The target was a DUF3958 domain-containing protein from Bacillota, possibly represented here by a single domain.

Target sequence: MVKDKSANERYEYNQKILQTERELEDLNTQHYQLKNTLENFEQTTEKEFRNLLEIDNEMMKRGSFSAQWDFEENQGKAQFLKNFLTQQQENLTHAFSQESQKLEDQREQFQGERDHLPWD

Its site was almost entirely helical, spanning L27 to E99 and mixing hydrophobic side chains with polar and charged ones. The binder was a helical miniprotein of 91 residues.

Starting binder: MELSEEDEELFERYDHKKRYEQFDRYLRGIKDLIRFAQNSKLSKPLKFVFLNIVPSLIVMAAEDGGEEDPEMAKEQMKAVEKLYKKAKKMR

All structures and binding effects described here are predictions rather than measurements. Each mutant carried paired binder mutations and was compared with the baseline, the best design up to that point.

## Mutant 1

Y26G+L57A was strongly disfavored by the calculation. In the baseline, Y26 lay against target F41, T45 and L81, and L57 against target F41 and F84. The mutant could not be placed reliably, possibly because removing both side chains emptied the hydrophobic contact around F41.

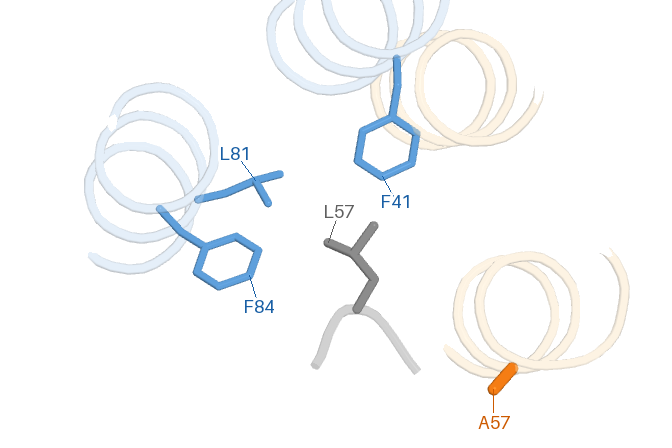
L57A, laid onto the baseline pose, by target F41, L81 and F84, with the old side chain gray, the new orange and target residues blue. The close-ups each come from a single predicted structure, whose polar contacts are dashed; the text goes by what most predictions agree on, which may be fewer bonds.

## Mutant 2

The calculation strongly favored R25A+S43P, which became the baseline. A25 gave up the arginine's salt bridge to target E48. In the binder's loop, P43 traded a hydrogen bond to target Q30 for contact with L27 and E99, while binder L42 reached target F96 and binder L46 reached E99. Proline may have stiffened the loop in a useful shape, although neither mutation was tested alone.

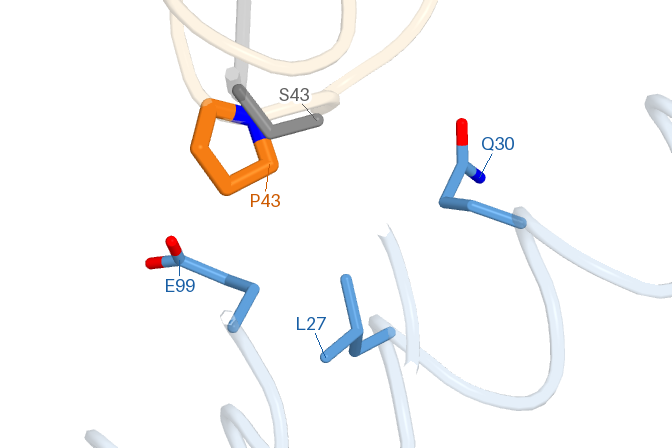
S43P with target L27, Q30 and E99.

## Mutant 3

F36I+L57V was heavily disfavored. I36 kept target L34 and exchanged Q33 for T37. The shorter V57 held target F41 but lost F84, and binder L33 came away from target L38 and F41, suggesting a looser hydrophobic center.

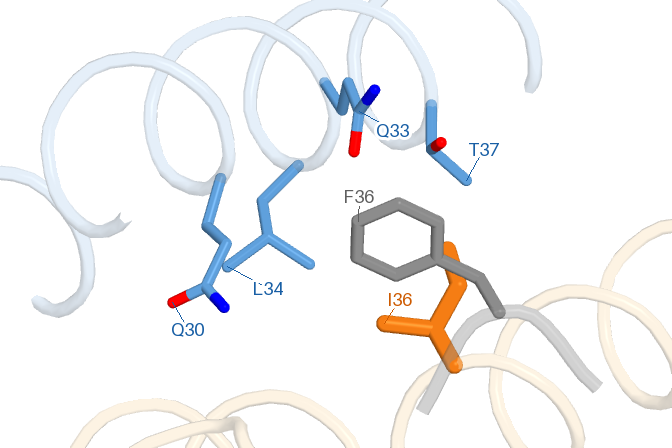
F36I with target Q30, Q33, L34 and T37.

## Mutant 4

For I53W+L57Y, the calculation was strongly unfavorable. I53 had rested on target F84 and Q88, beside L57 on F41 and F84. No dependable binding mode emerged, perhaps because the aromatic rings were too bulky for this space.

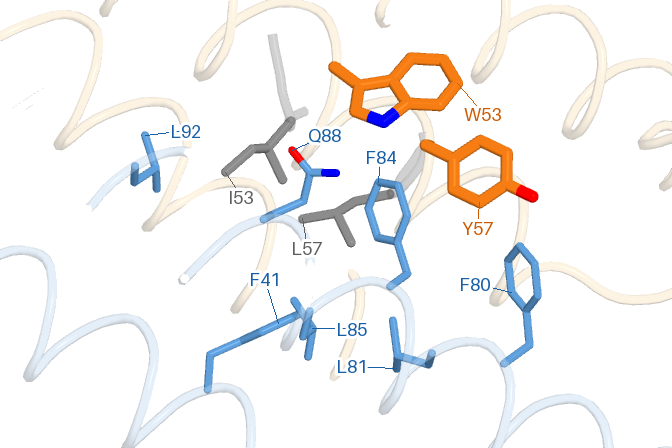
L57Y and I53W with target F41, F80, L81, F84, L85, Q88 and L92.

## Mutant 5

D15V+K18N left predicted binding about the same, and the baseline was kept. V15 removed a negative charge near target D56 and D70 but only grazed the surface, while N18 kept target L52 and lost I55. Relief of repulsion may have been offset by lost packing.

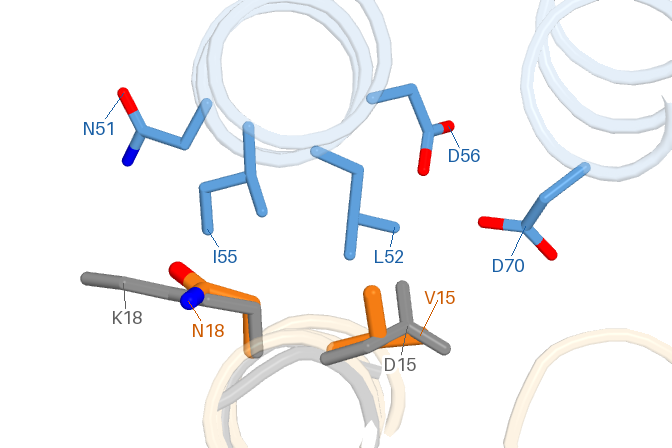
K18N and D15V with target N51, L52, I55, D56 and D70.

## Mutant 6

The calculation was indifferent to F50A+E75K, which was not adopted. F50 had contacted target L34, L38 and L92, whereas A50 only brushed L34. Position 75 had no lasting target contact in either form. The phenylalanine therefore seemed more dispensable than its contacts implied.

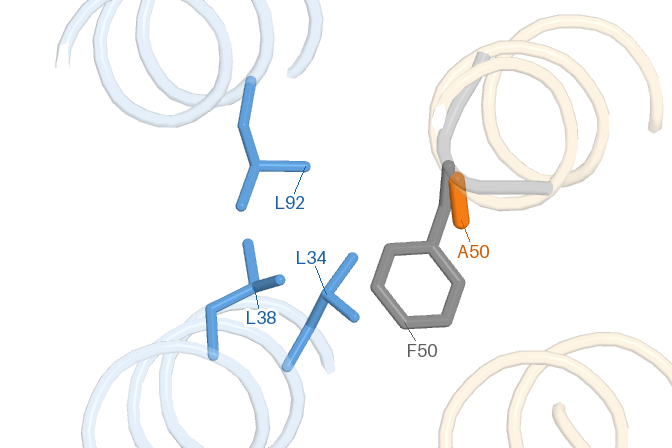
F50A with target L34, L38 and L92.

## Mutant 7

Y26W+F50M was disfavored by the calculation. W26 retained the tyrosine's partners and added target F49, while M50 kept only target L34. Binder L33 lost target F41, and binder E63 lost a backbone hydrogen bond with target K77. Since even alanine had been tolerated at position 50, the larger ring at 26 was the likelier cause.

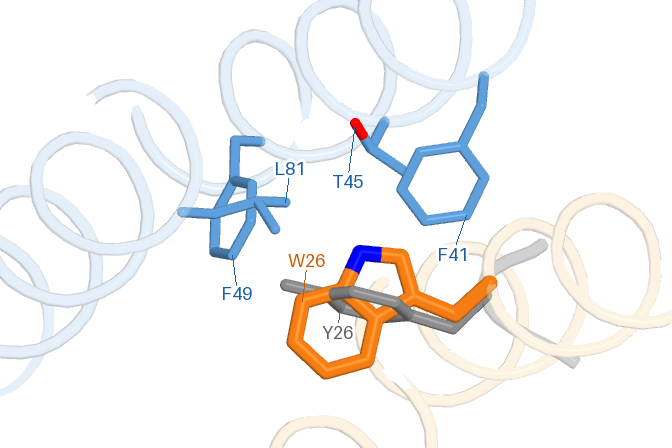
Y26W with target F41, T45, F49 and L81.

## Mutant 8

F36Q+V49L made no appreciable difference to the prediction and was set aside. Q36 stayed against target L34 and hydrogen-bonded to Q33, which the phenylalanine had simply touched. L49 met target L92 as valine had. The partly polar surroundings of position 36 apparently accommodated an amide.

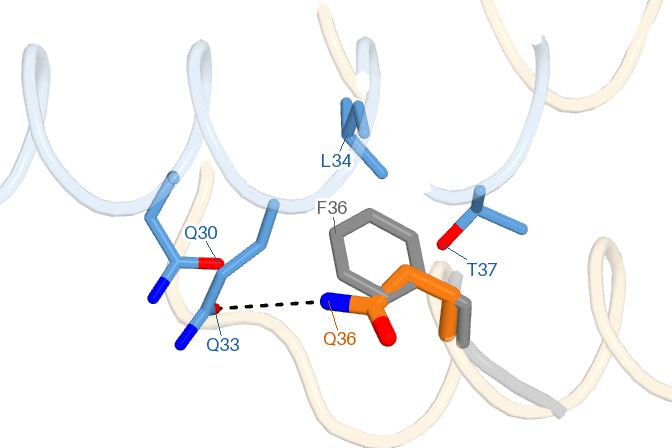
F36Q with target Q30, Q33, L34 and T37.

## Mutant 9

The calculation strongly disfavored M1F+S56L. M1 had lain against target R62, which F1 scarcely reached. L56 contacted target F84 as serine had, but binder L33, L42 and L46 lost target F41, F96 and E99, respectively. The larger residue at 56 may have pushed the helices out of position.

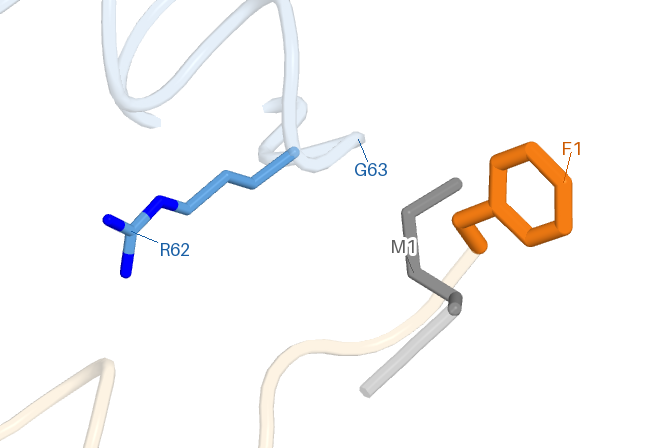
M1F by target R62 and G63, with the old binder laid onto the new pose.

## Mutant 10

L42I+L57I was disfavored by a wide margin. I42 lost target F96 and kept only a faint touch on Q30. I57, like valine earlier, retained target F41 but not F84. Because isoleucine and leucine are isomers, the penalty pointed to shape: branching close to the backbone seemed to suit one or both positions poorly.

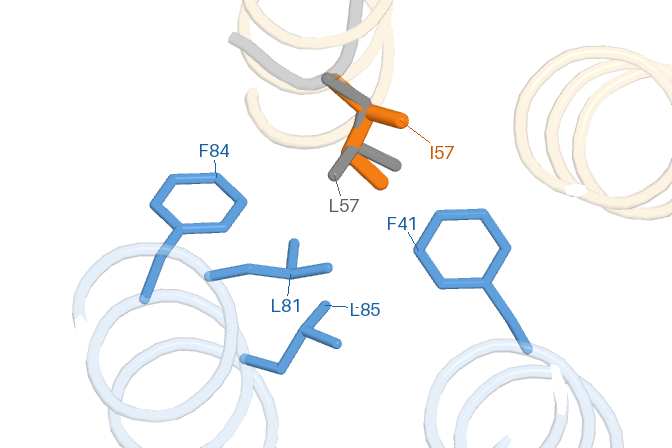
L57I with target F41, L81, F84 and L85.

## Mutant 11

D15T+Q22I was favored by the calculation and became the baseline. T15 removed the charge near target D56 and D70 and settled against L52. I22 kept the glutamine's partners, target E48, F49 and L52, but offered them a nonpolar surface. Better hydrophobic packing around L52 plausibly outweighed the loss of binder D64's salt bridge to target K77. The individual contributions were unresolved, and removing the same charge in mutant 5 had brought no net gain.

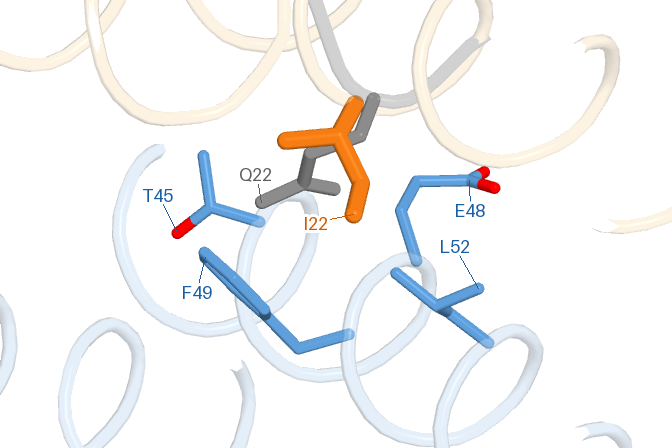
Q22I with target T45, E48, F49 and L52.

## Mutant 12

The calculation disfavored G29A+V49I. A29 made fuller contact with target F41 than glycine had, and I49 remained on target L92. However, binder I22, Y26 and L42 lost target L52, F49 and F96, respectively. As leucine had been tolerated at 49, the new methyl at 29 may have acted as a wedge, though isoleucine's shape could also have mattered.

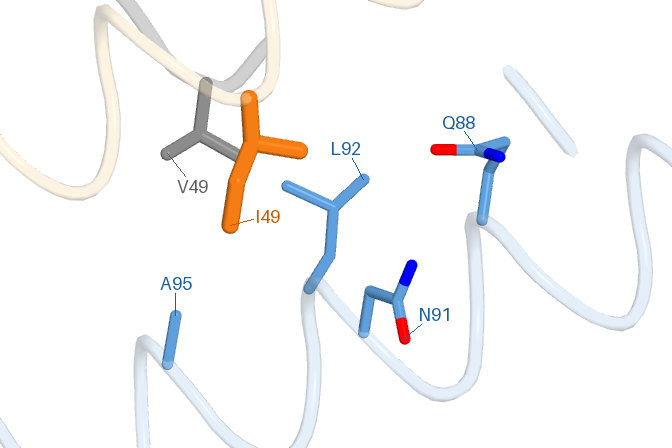
V49I with target Q88, N91, L92 and A95.

## Mutant 13

K18T+F50L was neutral in the calculation and was not retained. T18 kept target N51 and L52 but lost I55, and L50 kept L34 but lost L38 and L92. Both positions again appeared to tolerate smaller side chains.

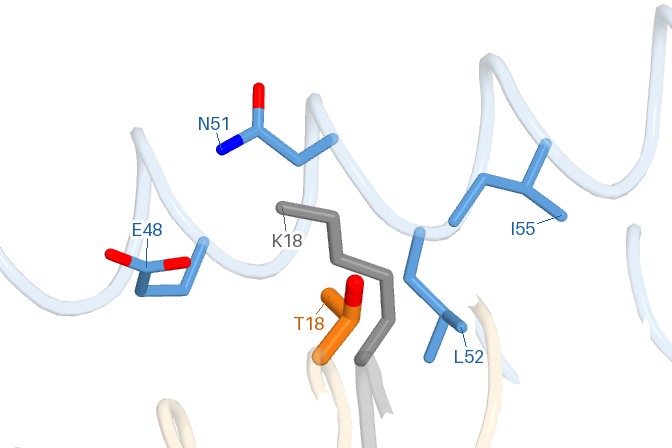
K18T with target E48, N51, L52 and I55.

## Mutant 14

D32M+L57T was strongly disfavored. Position 32 only skimmed target T37 before and after. T57 touched target F41 but lost F84, and binder F50 withdrew from target L38 and L92. With little change at 32, the short, polar threonine among aromatic rings was the more probable cause.

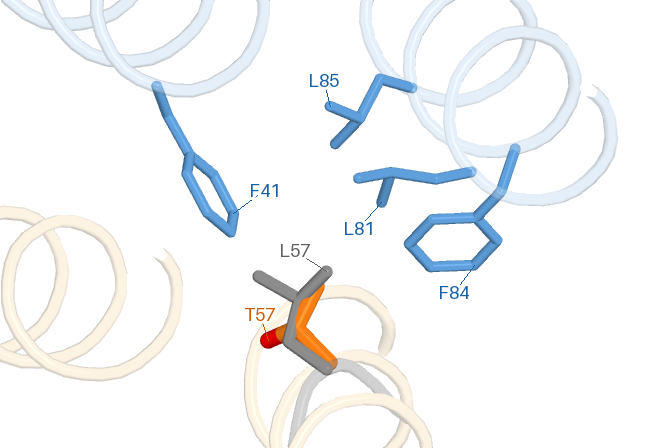
L57T with target F41, L81, F84 and L85.

## Mutant 15

E21K+S40Q was disfavored by the calculation. K21 replaced a like-charge approach to target E48 with direct contact, and Q40 hydrogen-bonded to target Q30, which serine had hardly reached. Meanwhile, binder K41 lost its backbone hydrogen bond with Q30, and binder L42 and Y26 lost target F96 and F49. The local gains may have come at the cost of the loop's fit.

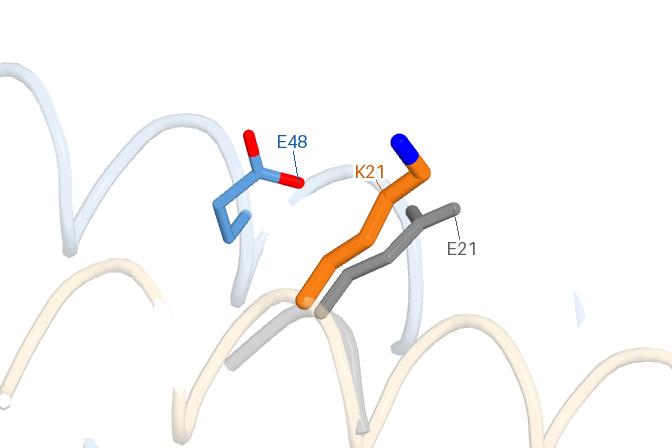
E21K with target E48.

## Mutant 16

Predicted binding was essentially unchanged by R19Y+F50M, so the baseline stood. Y19 exchanged the salt bridge to target D70 for contact with L52 and a hydrogen bond to N74, apparently an even trade. M50 again kept only target L34, which supported the suspicion that W26 had been the liability in mutant 7.

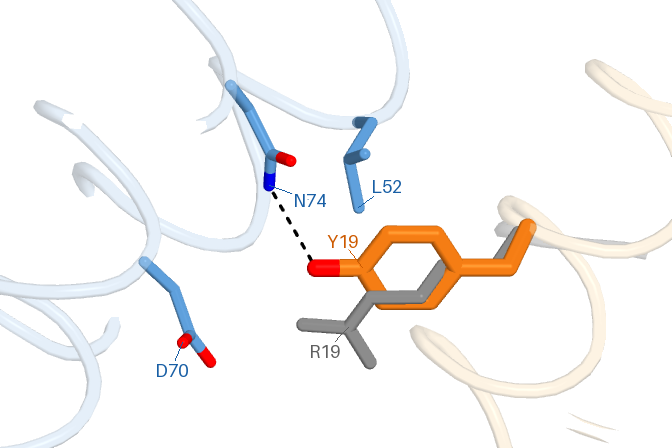
R19Y with target L52, D70 and N74.

## Mutant 17

S40H+D64W was neither favored nor disfavored, and was not carried forward. H40 shifted a marginal contact from target Q30 to Q33. W64 added target L52 and N74 to the aspartate's partners, F49 and K77, while binder L42 lost target F96. The contacts did not clearly explain why the larger footprint gave no benefit.

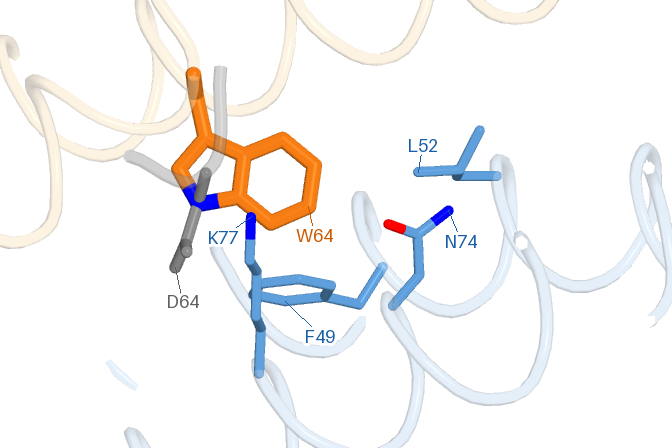
D64W with target F49, L52, N74 and K77.

## Mutant 18

The calculation disfavored L33Y+L42K. Y33 kept target T37 and L38 and added L34. K42 left target Q30 and F96 and only grazed E23 and L103, while neighboring binder K41 and P43 lost target Q30 and L27. A charged residue at 42 probably unseated the loop, although a cost from Y33 could not be excluded.

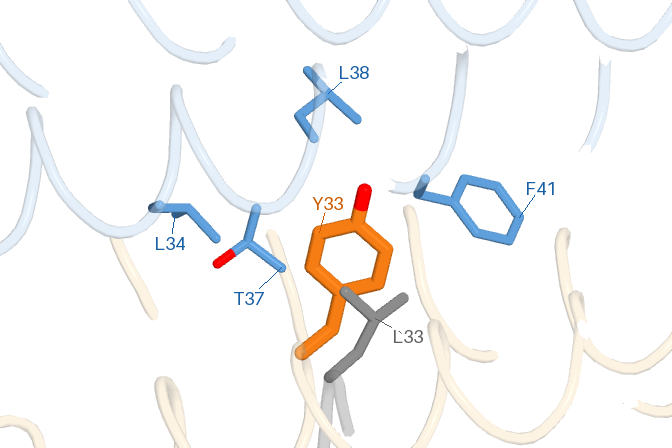
L33Y with target L34, T37, L38 and F41.

## Final design and target preferences

The best design was mutant 11, carrying D15T+Q22I+R25A+S43P. The calculation strongly favored it over the start and modelled its interface with confidence.

Final binder: MELSEEDEELFERYTHKKRYEIFDAYLRGIKDLIRFAQNSKLPKPLKFVFLNIVPSLIVMAAEDGGEEDPEMAKEQMKAVEKLYKKAKKMR

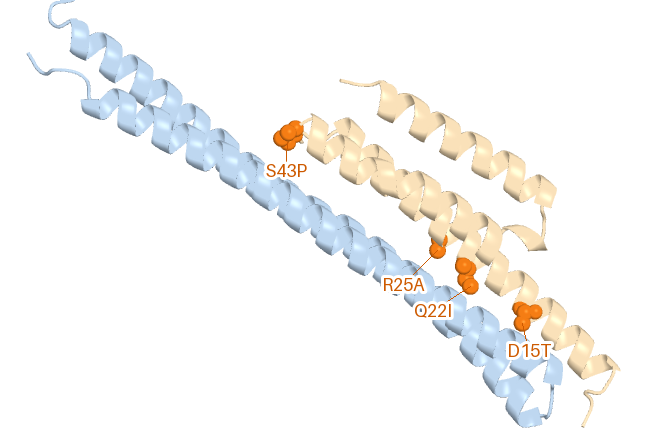
The final complex, with the target pale blue, the binder pale orange and side chains that differ from the start as orange spheres.

The predictions favored a closely fitted hydrophobic center on target F41, L81 and F84, supplied by binder Y26, I53 and L57. Leucine at 57 spanned F41 and F84, and every mutant that replaced it was strongly disfavored, although each carried a second mutation. Toward one end of the site, the favored design had L42 and P43 in the binder's loop, against target Q30, F96 and L27. Toward the other, it had uncharged T15 and nonpolar I22 around target L52.

Binder positions 18, 19, 36, 50 and 64 appeared more permissive, and the salt bridges to target E48, D70 and K77 seemed dispensable. The predictions argued against added bulk at binder 26, 29, 53 and 56, against shorter, β-branched or aromatic residues at 57, and against isoleucine or lysine at 42, all as inferences from paired mutations. Overall, they favored preserving the fit of the center and loop over adding contacts.